Designing a Minibinder for the Flagellar Secretion Chaperone FliS

The target was the flagellar secretion chaperone FliS from a Bdellovibrionales bacterium.

Target sequence: MNNKKPINAYRTTQANTASRGTLLLMMYEGAIRFIRLAIAANEQGKHDEKLEKIKRARAIVQELQRTLDYEKGGSLAFQLDRLYGFVNNRLMRGSIEKEPKVLEEAIEVLQTLLGGWREAVQNFEHSDKAVQKTNK

Starting binder sequence: MSKDSKDYLKKLAKTVKKGIKKASEIAKGKTPAEIVEIAKEEKKKNADDDDDDEDSLLGLIIYAALINFVILFGLN

Computed backbone of the complex, before any changes:
Amino acid sequence: MNNKKPINAYRTTQANTASRGTLLLMMYEGAIRFIRLAIAANEQGKHDEKLEKIKRARAIVQELQRTLDYEKGGSLAFQLDRLYGFVNNRLMRGSIEKEPKVLEEAIEVLQTLLGGWREAVQNFEHSDKAVQKTNK
Amino acid sequence: MSKDSKDYLKKLAKTVKKGIKKASEIAKGKTPAEIVEIAKEEKKKNADDDDDDEDSLLGLIIYAALINFVILFGLN
């Protein structure tokens, strides 16, 4: 898959609001997968592969950070920005450190957030999808 | 990054997760009008409290998440 369109398609696609949550989950899962691949490459001494996977993970996290909507997201957006900054810092450190500890810290934060988003998406997209009208 | 900042940011991630999960539990099965009313009550609690404790931050995150769920998932 050579198409790396930013999450902007999720924000600019107004015809399918139900997919916004799914795209968010996919970005989190993709970033985590690339970090895990970087850790595996690090264990195998494959330095170039490690750097490539970190670069891909950073691109996803930077896109998550760039697309935050502070007017609508309020305190949630502000706190997410701080957390994405931390993850980016851990990934940058992981590019130069031999030990994978900082990469594991990045995964820990992303997995924590993903757990919350998975539950939210499940609560709305599965139970509310058949009943889109809430004016009853 | 210092040790204290790292520990704070890991705790912040858990608080954000808790806020997202609690907001989704509150909002599940409710009308947009009900969610907005619950969010207003959450905002009142936060306005009565000092902003510098963990419970105040959680409340702000719950409020923001409830409003985002109304907008993001098309519940209005």

Every structure here was modeled, so each effect on binding is a prediction rather than a measurement.

Round 1 made two mutations in the binder, Ser24Tyr in helix 1 and Leu72Lys in helix 3. The serine had rested against the target's Ala120 and Asn123, hydrogen bonding to the latter, and the leucine lay against the target's Arg20. The pair was computed to be strongly unfavorable, and the starting design remained the baseline, the best design so far. No reliable binding arrangement emerged. Tyrosine may have been too bulky, or lysine may have been repelled by the arginine.

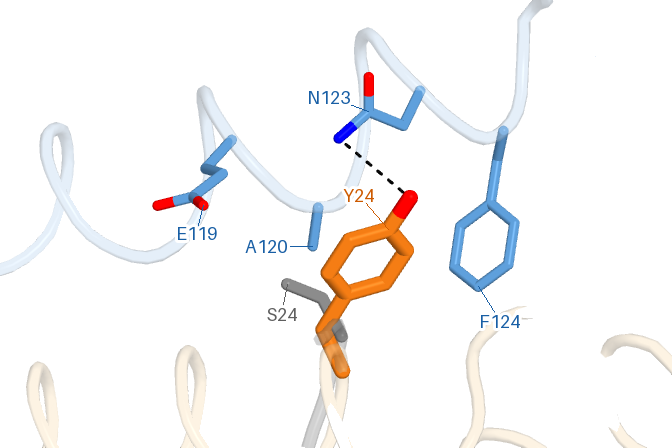
Ser24Tyr near target Ala120, Asn123 and Phe124, with the old side chain gray, the new one orange and target residues blue. In every panel, a dashed line is a polar contact in that particular model; the text counts only contacts that most of the models share.

Round 2 combined Pro32Tyr in helix 2 with Leu60Ile in helix 3. The proline had no consistent contact with the target, and the leucine only grazed target Ser75. The computed effect was neutral, so neither was kept. The replacements were just as peripheral, which probably explains the indifference.

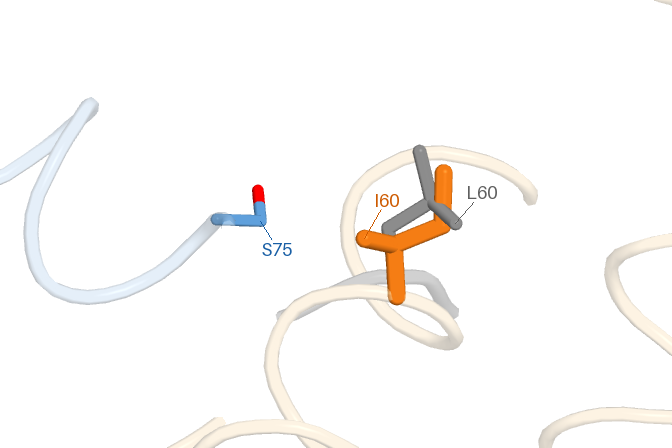
Leu60Ile beside target Ser75.

Round 3 paired Lys28His, in a loop that touched target Asn123, with Ile61Glu, at a helix 3 position lying against target Gln79. These were computed to be highly unfavorable and were discarded. The model could not place the binder with confidence. Putting a charge in place of a hydrophobic interface residue is a plausible cause, though the histidine could also have contributed.

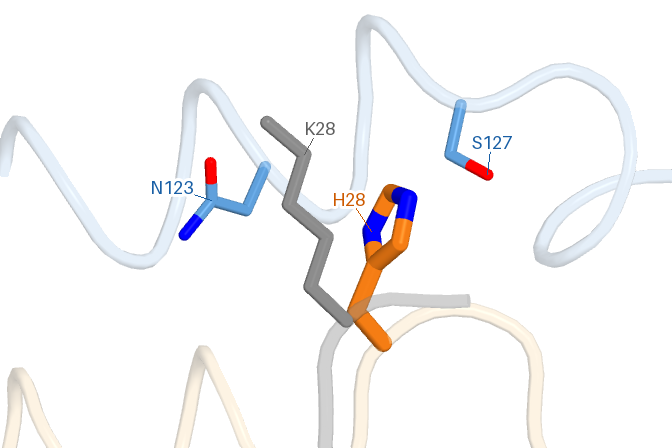
Lys28His near target Asn123 and Ser127.

Round 4 tested Phe69His alone. This helix 3 phenylalanine had packed against the target's Ala120 and Phe124. The mutation was computed to be unfavorable and was dropped. Histidine only brushed Phe124, and binder Lys28 lost touch with target Asn123. Although binder Phe73 picked up contact with Ala120, the smaller, more polar ring apparently covered this hydrophobic patch less well.

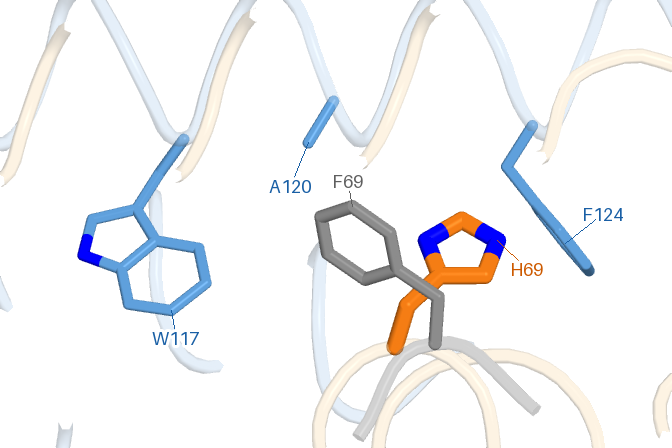
Phe69His among target Trp117, Ala120 and Phe124.

In round 5, Ile71Asp replaced a helix 3 residue that leaned on the target's Lys72. The result was computed to be favorable, and it became the baseline. Aspartate kept the contact and added a salt bridge to that lysine. Pairing the charges seemingly outweighed the loss of packing between binder Ile61 and target Gln79.

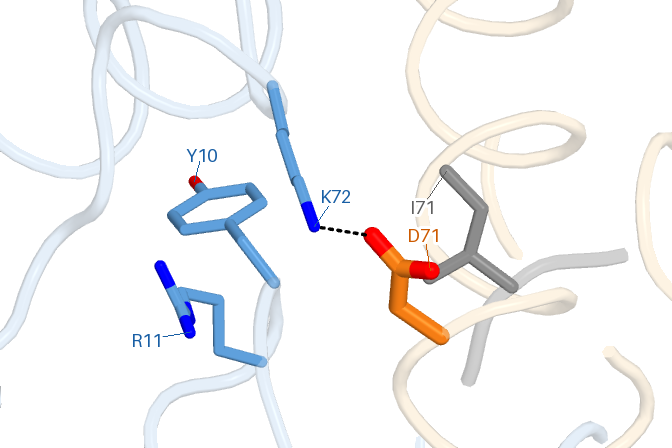
Ile71Asp with target Tyr10, Arg11 and Lys72.

Round 6 introduced Lys6Pro and Leu60Lys. Near the start of helix 1, binder Lys6 had touched target Phe86 and formed a salt bridge with Glu105, while sitting close to the target's similarly charged Arg90. Binder Leu60 skimmed target Ser75. Together the mutations were computed to be favorable, and both entered the baseline.

Proline retained the Phe86 contact, giving up the salt bridge but also the nearby like charge. Binder Lys3 gained a backbone hydrogen bond to target Arg82, binder Leu9 reached target Leu83, and binder Lys10 reached target Glu105. Proline is well tolerated in the first turn of a helix and may have helped seat this end. The new Lys60 still hardly met Ser75, but its contribution could not be separated out.

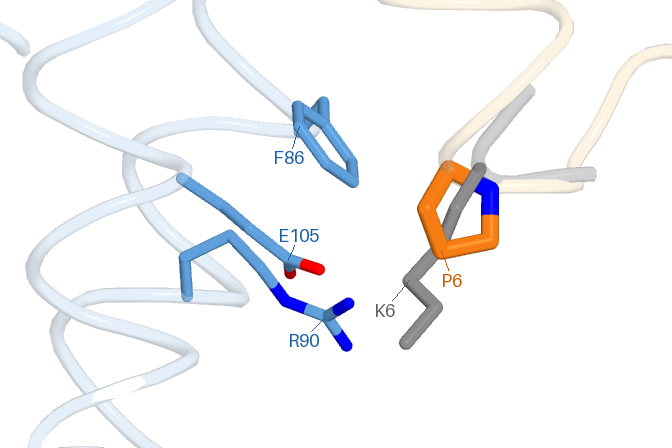
Lys6Pro with target Phe86, Arg90 and Glu105.

Round 7 made Glu25Asn in helix 1, where the glutamate sat near another negative charge, target Glu119. The computed result was essentially unchanged, and the baseline kept its glutamate. Asparagine removed the like-charge pairing and hydrogen bonded to the target's Glu119 and Asn123. Such bonds may earn little where water can supply equivalent partners.

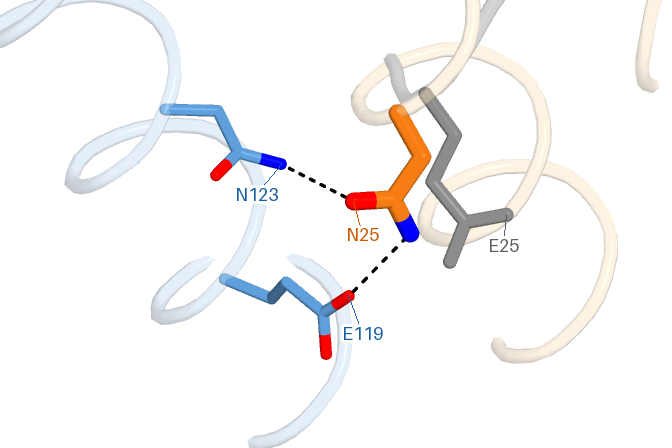
Glu25Asn near target Glu119 and Asn123.

Round 8 enlarged a helix 3 residue with Ala64Ile. The alanine had sat against target Leu76. This was computed to be unfavorable, so alanine stayed. Isoleucine spread across the target's Gly73, Gly74, Ser75 and Leu76, but binder Ile20 lost its own contact with Leu76. The extra bulk probably wedged the surfaces apart, so touching more residues did not mean fitting better.

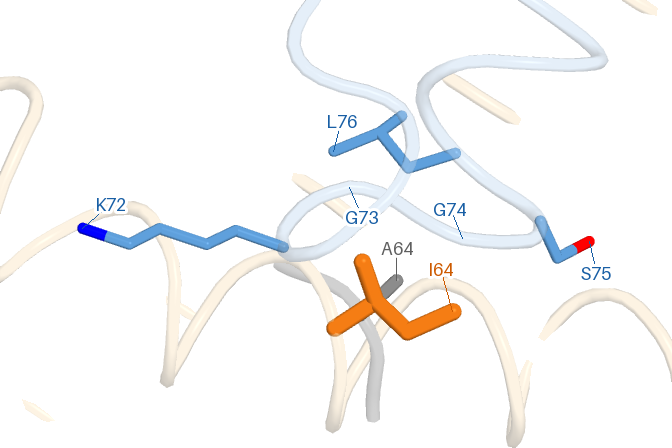
Ala64Ile against the target stretch from Lys72 to Leu76.

Round 9 brought together Leu12Phe, Ala65Trp and Leu72Val. Binder Leu12, in helix 1, had packed against target Gln79 and Leu83. In helix 3, Ala65 lightly touched target Leu76, and Leu72 met target Arg20. The set was computed to be very unfavorable and was rejected.

Phenylalanine added contact with target Arg82, and tryptophan reached the target's Leu76, Trp117 and Phe124, while valine nearly let go of Arg20. Meanwhile, binder Leu9, Ile20 and Phe69 lost their respective contacts with target Leu83, Leu76 and Ala120. The large rings may have displaced existing packing, although no one mutation could be blamed.

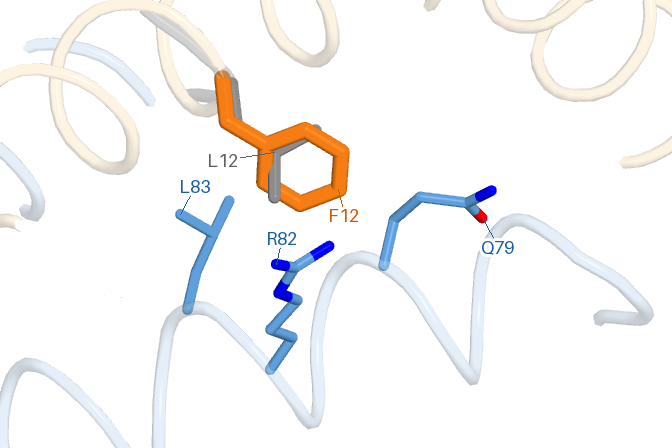
Leu12Phe with target Gln79, Arg82 and Leu83.

Round 10 comprised Leu9Arg, Glu25Arg and Phe69Met. Binder Leu9 had covered target Leu83 and Phe86, Glu25 lay near target Glu119, and Phe69 covered target Ala120 and Phe124. Computed to be unfavorable, the trio left the baseline as it was.

Binder Arg25 formed a salt bridge with Glu119. Binder Arg9 kept the leucine's partners but brought positive charge near target Arg82, and Met69 held only Phe124. The binder also lost the Lys3 hydrogen bond and the Lys10 salt bridge to target Glu105. Repulsion and thinner packing could both have mattered; as in round 4, replacing Phe69 cost that position its contact with Ala120.

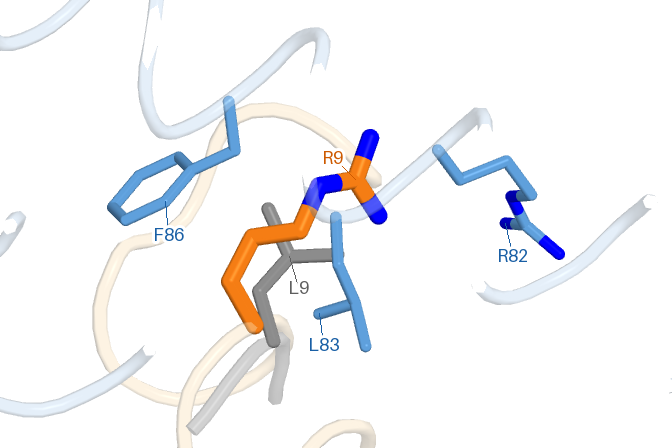
Leu9Arg with target Arg82, Leu83 and Phe86.

Round 11 combined Leu12Phe with Lys21Leu and Leu57Met. Binder Leu12 lay against target Gln79 and Leu83, Lys21 in helix 1 formed a salt bridge with target Glu119, and Leu57 in helix 3 rested on Gln79. The combination was computed to be markedly unfavorable and was not retained.

Phenylalanine kept the same partners. Binder Leu21 touched target Gly116 and Glu119 but could form no salt bridge, and Met57 scarcely reached Gln79. As in round 9, binder Leu9 lost target Leu83 and binder Ile20 lost target Leu76. That repetition suggested crowding by Phe12, though it was never tested alone.

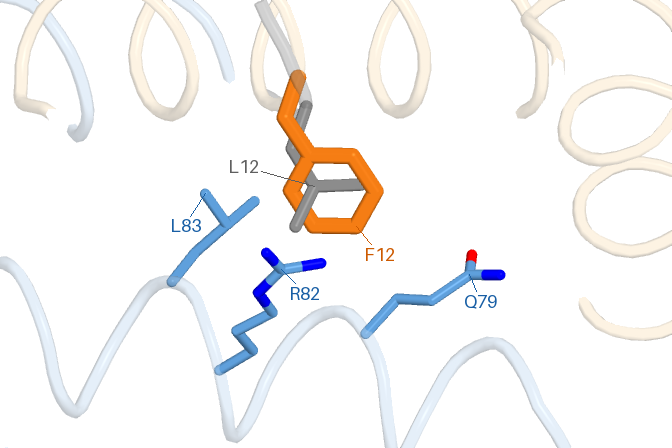
Leu12Phe beside target Gln79, Arg82 and Leu83.

Round 12 made Lys14Glu and Phe73Pro. Binder Lys14, in helix 1, had only glanced off target Thr112, whereas Phe73, late in helix 3, lay across the target's Ala120, Val121, Phe124 and Glu125. The outcome was computed to be unfavorable, and both were set aside. Glutamate settled against Thr112, but proline packed only against target Arg20, and binder Leu75 lost target Phe124. Removing the aromatic ring, perhaps with some distortion of the helix, was the likelier cause.

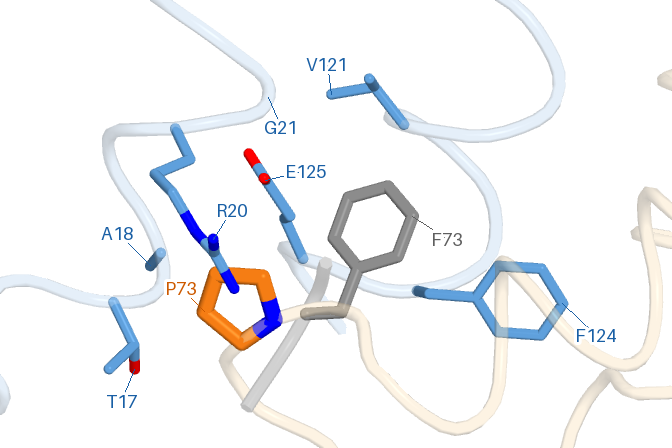
Phe73Pro with target Arg20, Val121, Phe124 and Glu125.

In round 13, Lys60Arg altered the binder residue that just reached target Ser75. The exchange was computed to be neutral, and lysine remained. Arginine carried the same charge and made the same marginal contact, so the target presumably had little to distinguish.

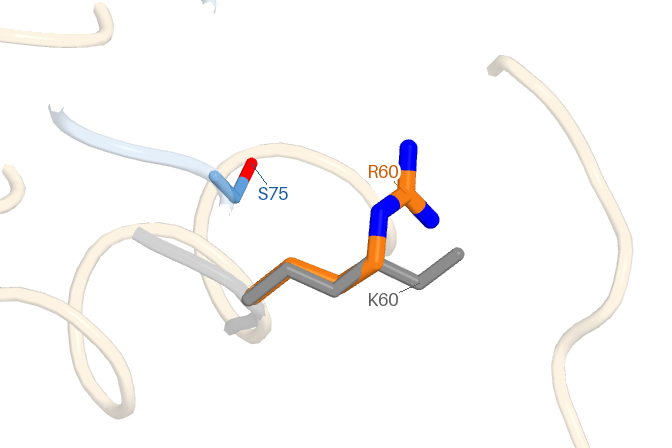
Lys60Arg beside target Ser75.

Round 14 applied Asp4Gly, Ile20Gly and Phe73Ile. Binder Asp4, in the opening loop, had slight contact with target Arg82. Ile20, in helix 1, packed against the target's Leu76, Gly116 and Trp117, and Phe73 against its Ala120, Val121, Phe124 and Glu125. These mutations were computed to be severely unfavorable and were abandoned. No dependable model of the complex resulted. Shrinking two hydrophobic anchors probably left gaps, and glycine may also have weakened helix 1.

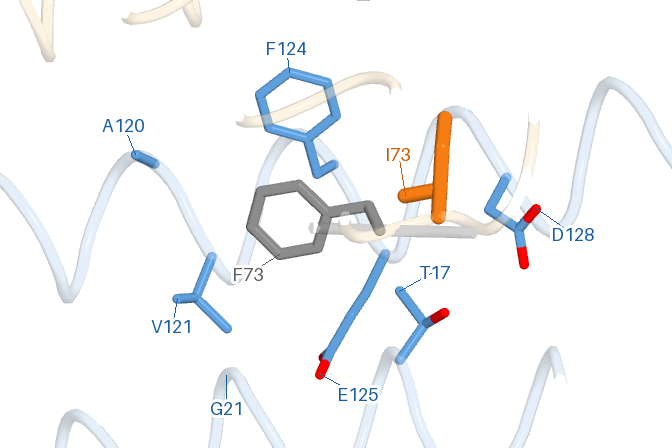
Phe73Ile near target Ala120, Val121, Phe124 and Glu125.

Round 15 changed helix 3 with Ile67His and Leu72Ile. Binder Ile67 had brushed target Lys72, and binder Leu72 had rested on target Arg20. This pair was computed to be unfavorable, and the baseline stood. Histidine remained marginal, while the new isoleucine traded Arg20 for target Trp117. Like valine in round 9, it branches close to the backbone, a shape that may suit this site poorly, though neither was tested alone.

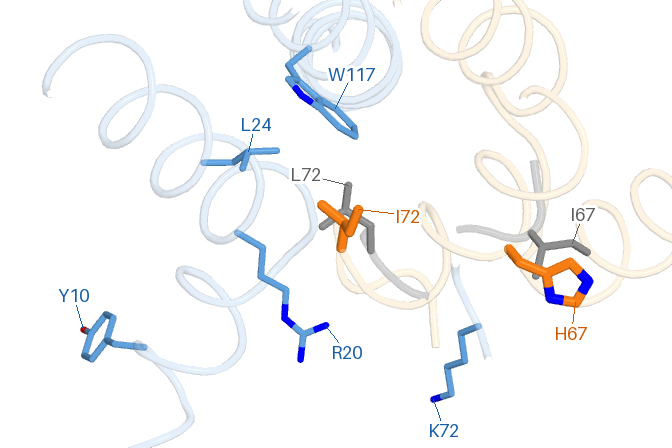
Leu72Ile and Ile67His with target Arg20, Leu24, Lys72 and Trp117.

Round 16 joined Ile20Leu, Asn68Val and Leu72Met. Binder Ile20 had packed against target Leu76, Gly116 and Trp117, Asn68 only skirted target Lys72, Gly73 and Leu76, and Leu72 touched target Arg20. The three were computed to be favorable and formed the new baseline.

Leucine preserved the isoleucine's contacts, and valine packed against Leu76. The flexible methionine kept Arg20 while reaching the target's Leu24 and Trp117. Binder Ser24 lost its hydrogen bond to target Asn123, but fuller hydrophobic packing apparently compensated. The credit belonged to the group.

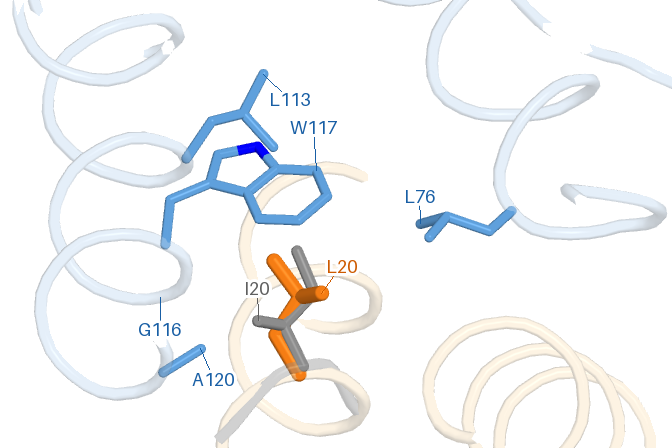
Ile20Leu among target Leu76, Leu113, Gly116, Trp117 and Ala120.

The round 16 design was the best overall, with a confidently modeled interface, and was computed to be far more favorable than the start. It carried Lys6Pro, Ile20Leu, Leu60Lys, Asn68Val, Ile71Asp and Leu72Met.

Final binder sequence: MSKDSPDYLKKLAKTVKKGLKKASEIAKGKTPAEIVEIAKEEKKKNADDDDDDEDSLLGKIIYAALIVFVDMFGLN

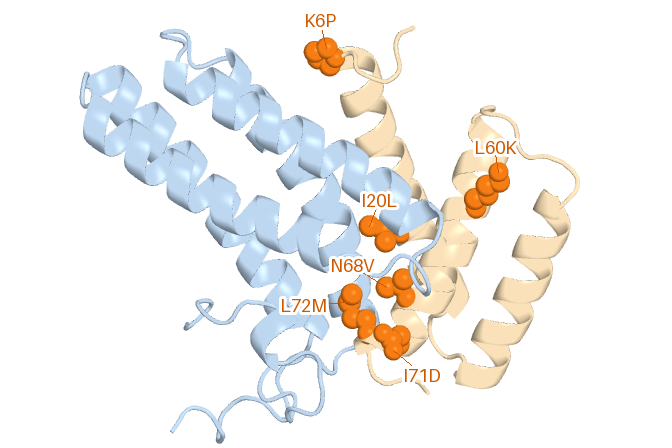
The whole final complex, with the target pale blue, the binder pale orange and side chains differing from the start shown as orange spheres.

Taken together, the predictions favored closely fitted hydrophobic side chains on binder helices 1 and 3. Binder Leu9, Leu12, Ala13 and Val16 gathered around target Leu83, with Pro6 and Leu9 on Phe86. Binder Leu20, the small Ala64 and Val68 surrounded target Leu76. Phenylalanines at binder positions 69 and 73 covered target Ala120 and Phe124, and a long, flexible methionine at 72 spanned target Arg20, Leu24 and Trp117.

Around this core, the predictions favored complementary charges: binder Asp71 with target Lys72 and, in the final model, Arg20; binder Lys10 with target Glu105 and Glu108; and binder Lys21 with target Glu119. The substitutions tried at binder positions 25 and 32, and conservative ones at 60, made little difference. The predictions argued against extra bulk at binder position 64 and a smaller, more polar ring at 69. Less certainly, because the mutations came in groups, they also argued against large rings at 12, 24 and 65, shrinking 20 or 73, charges at 9, 61 or 72, and valine or isoleucine at 72.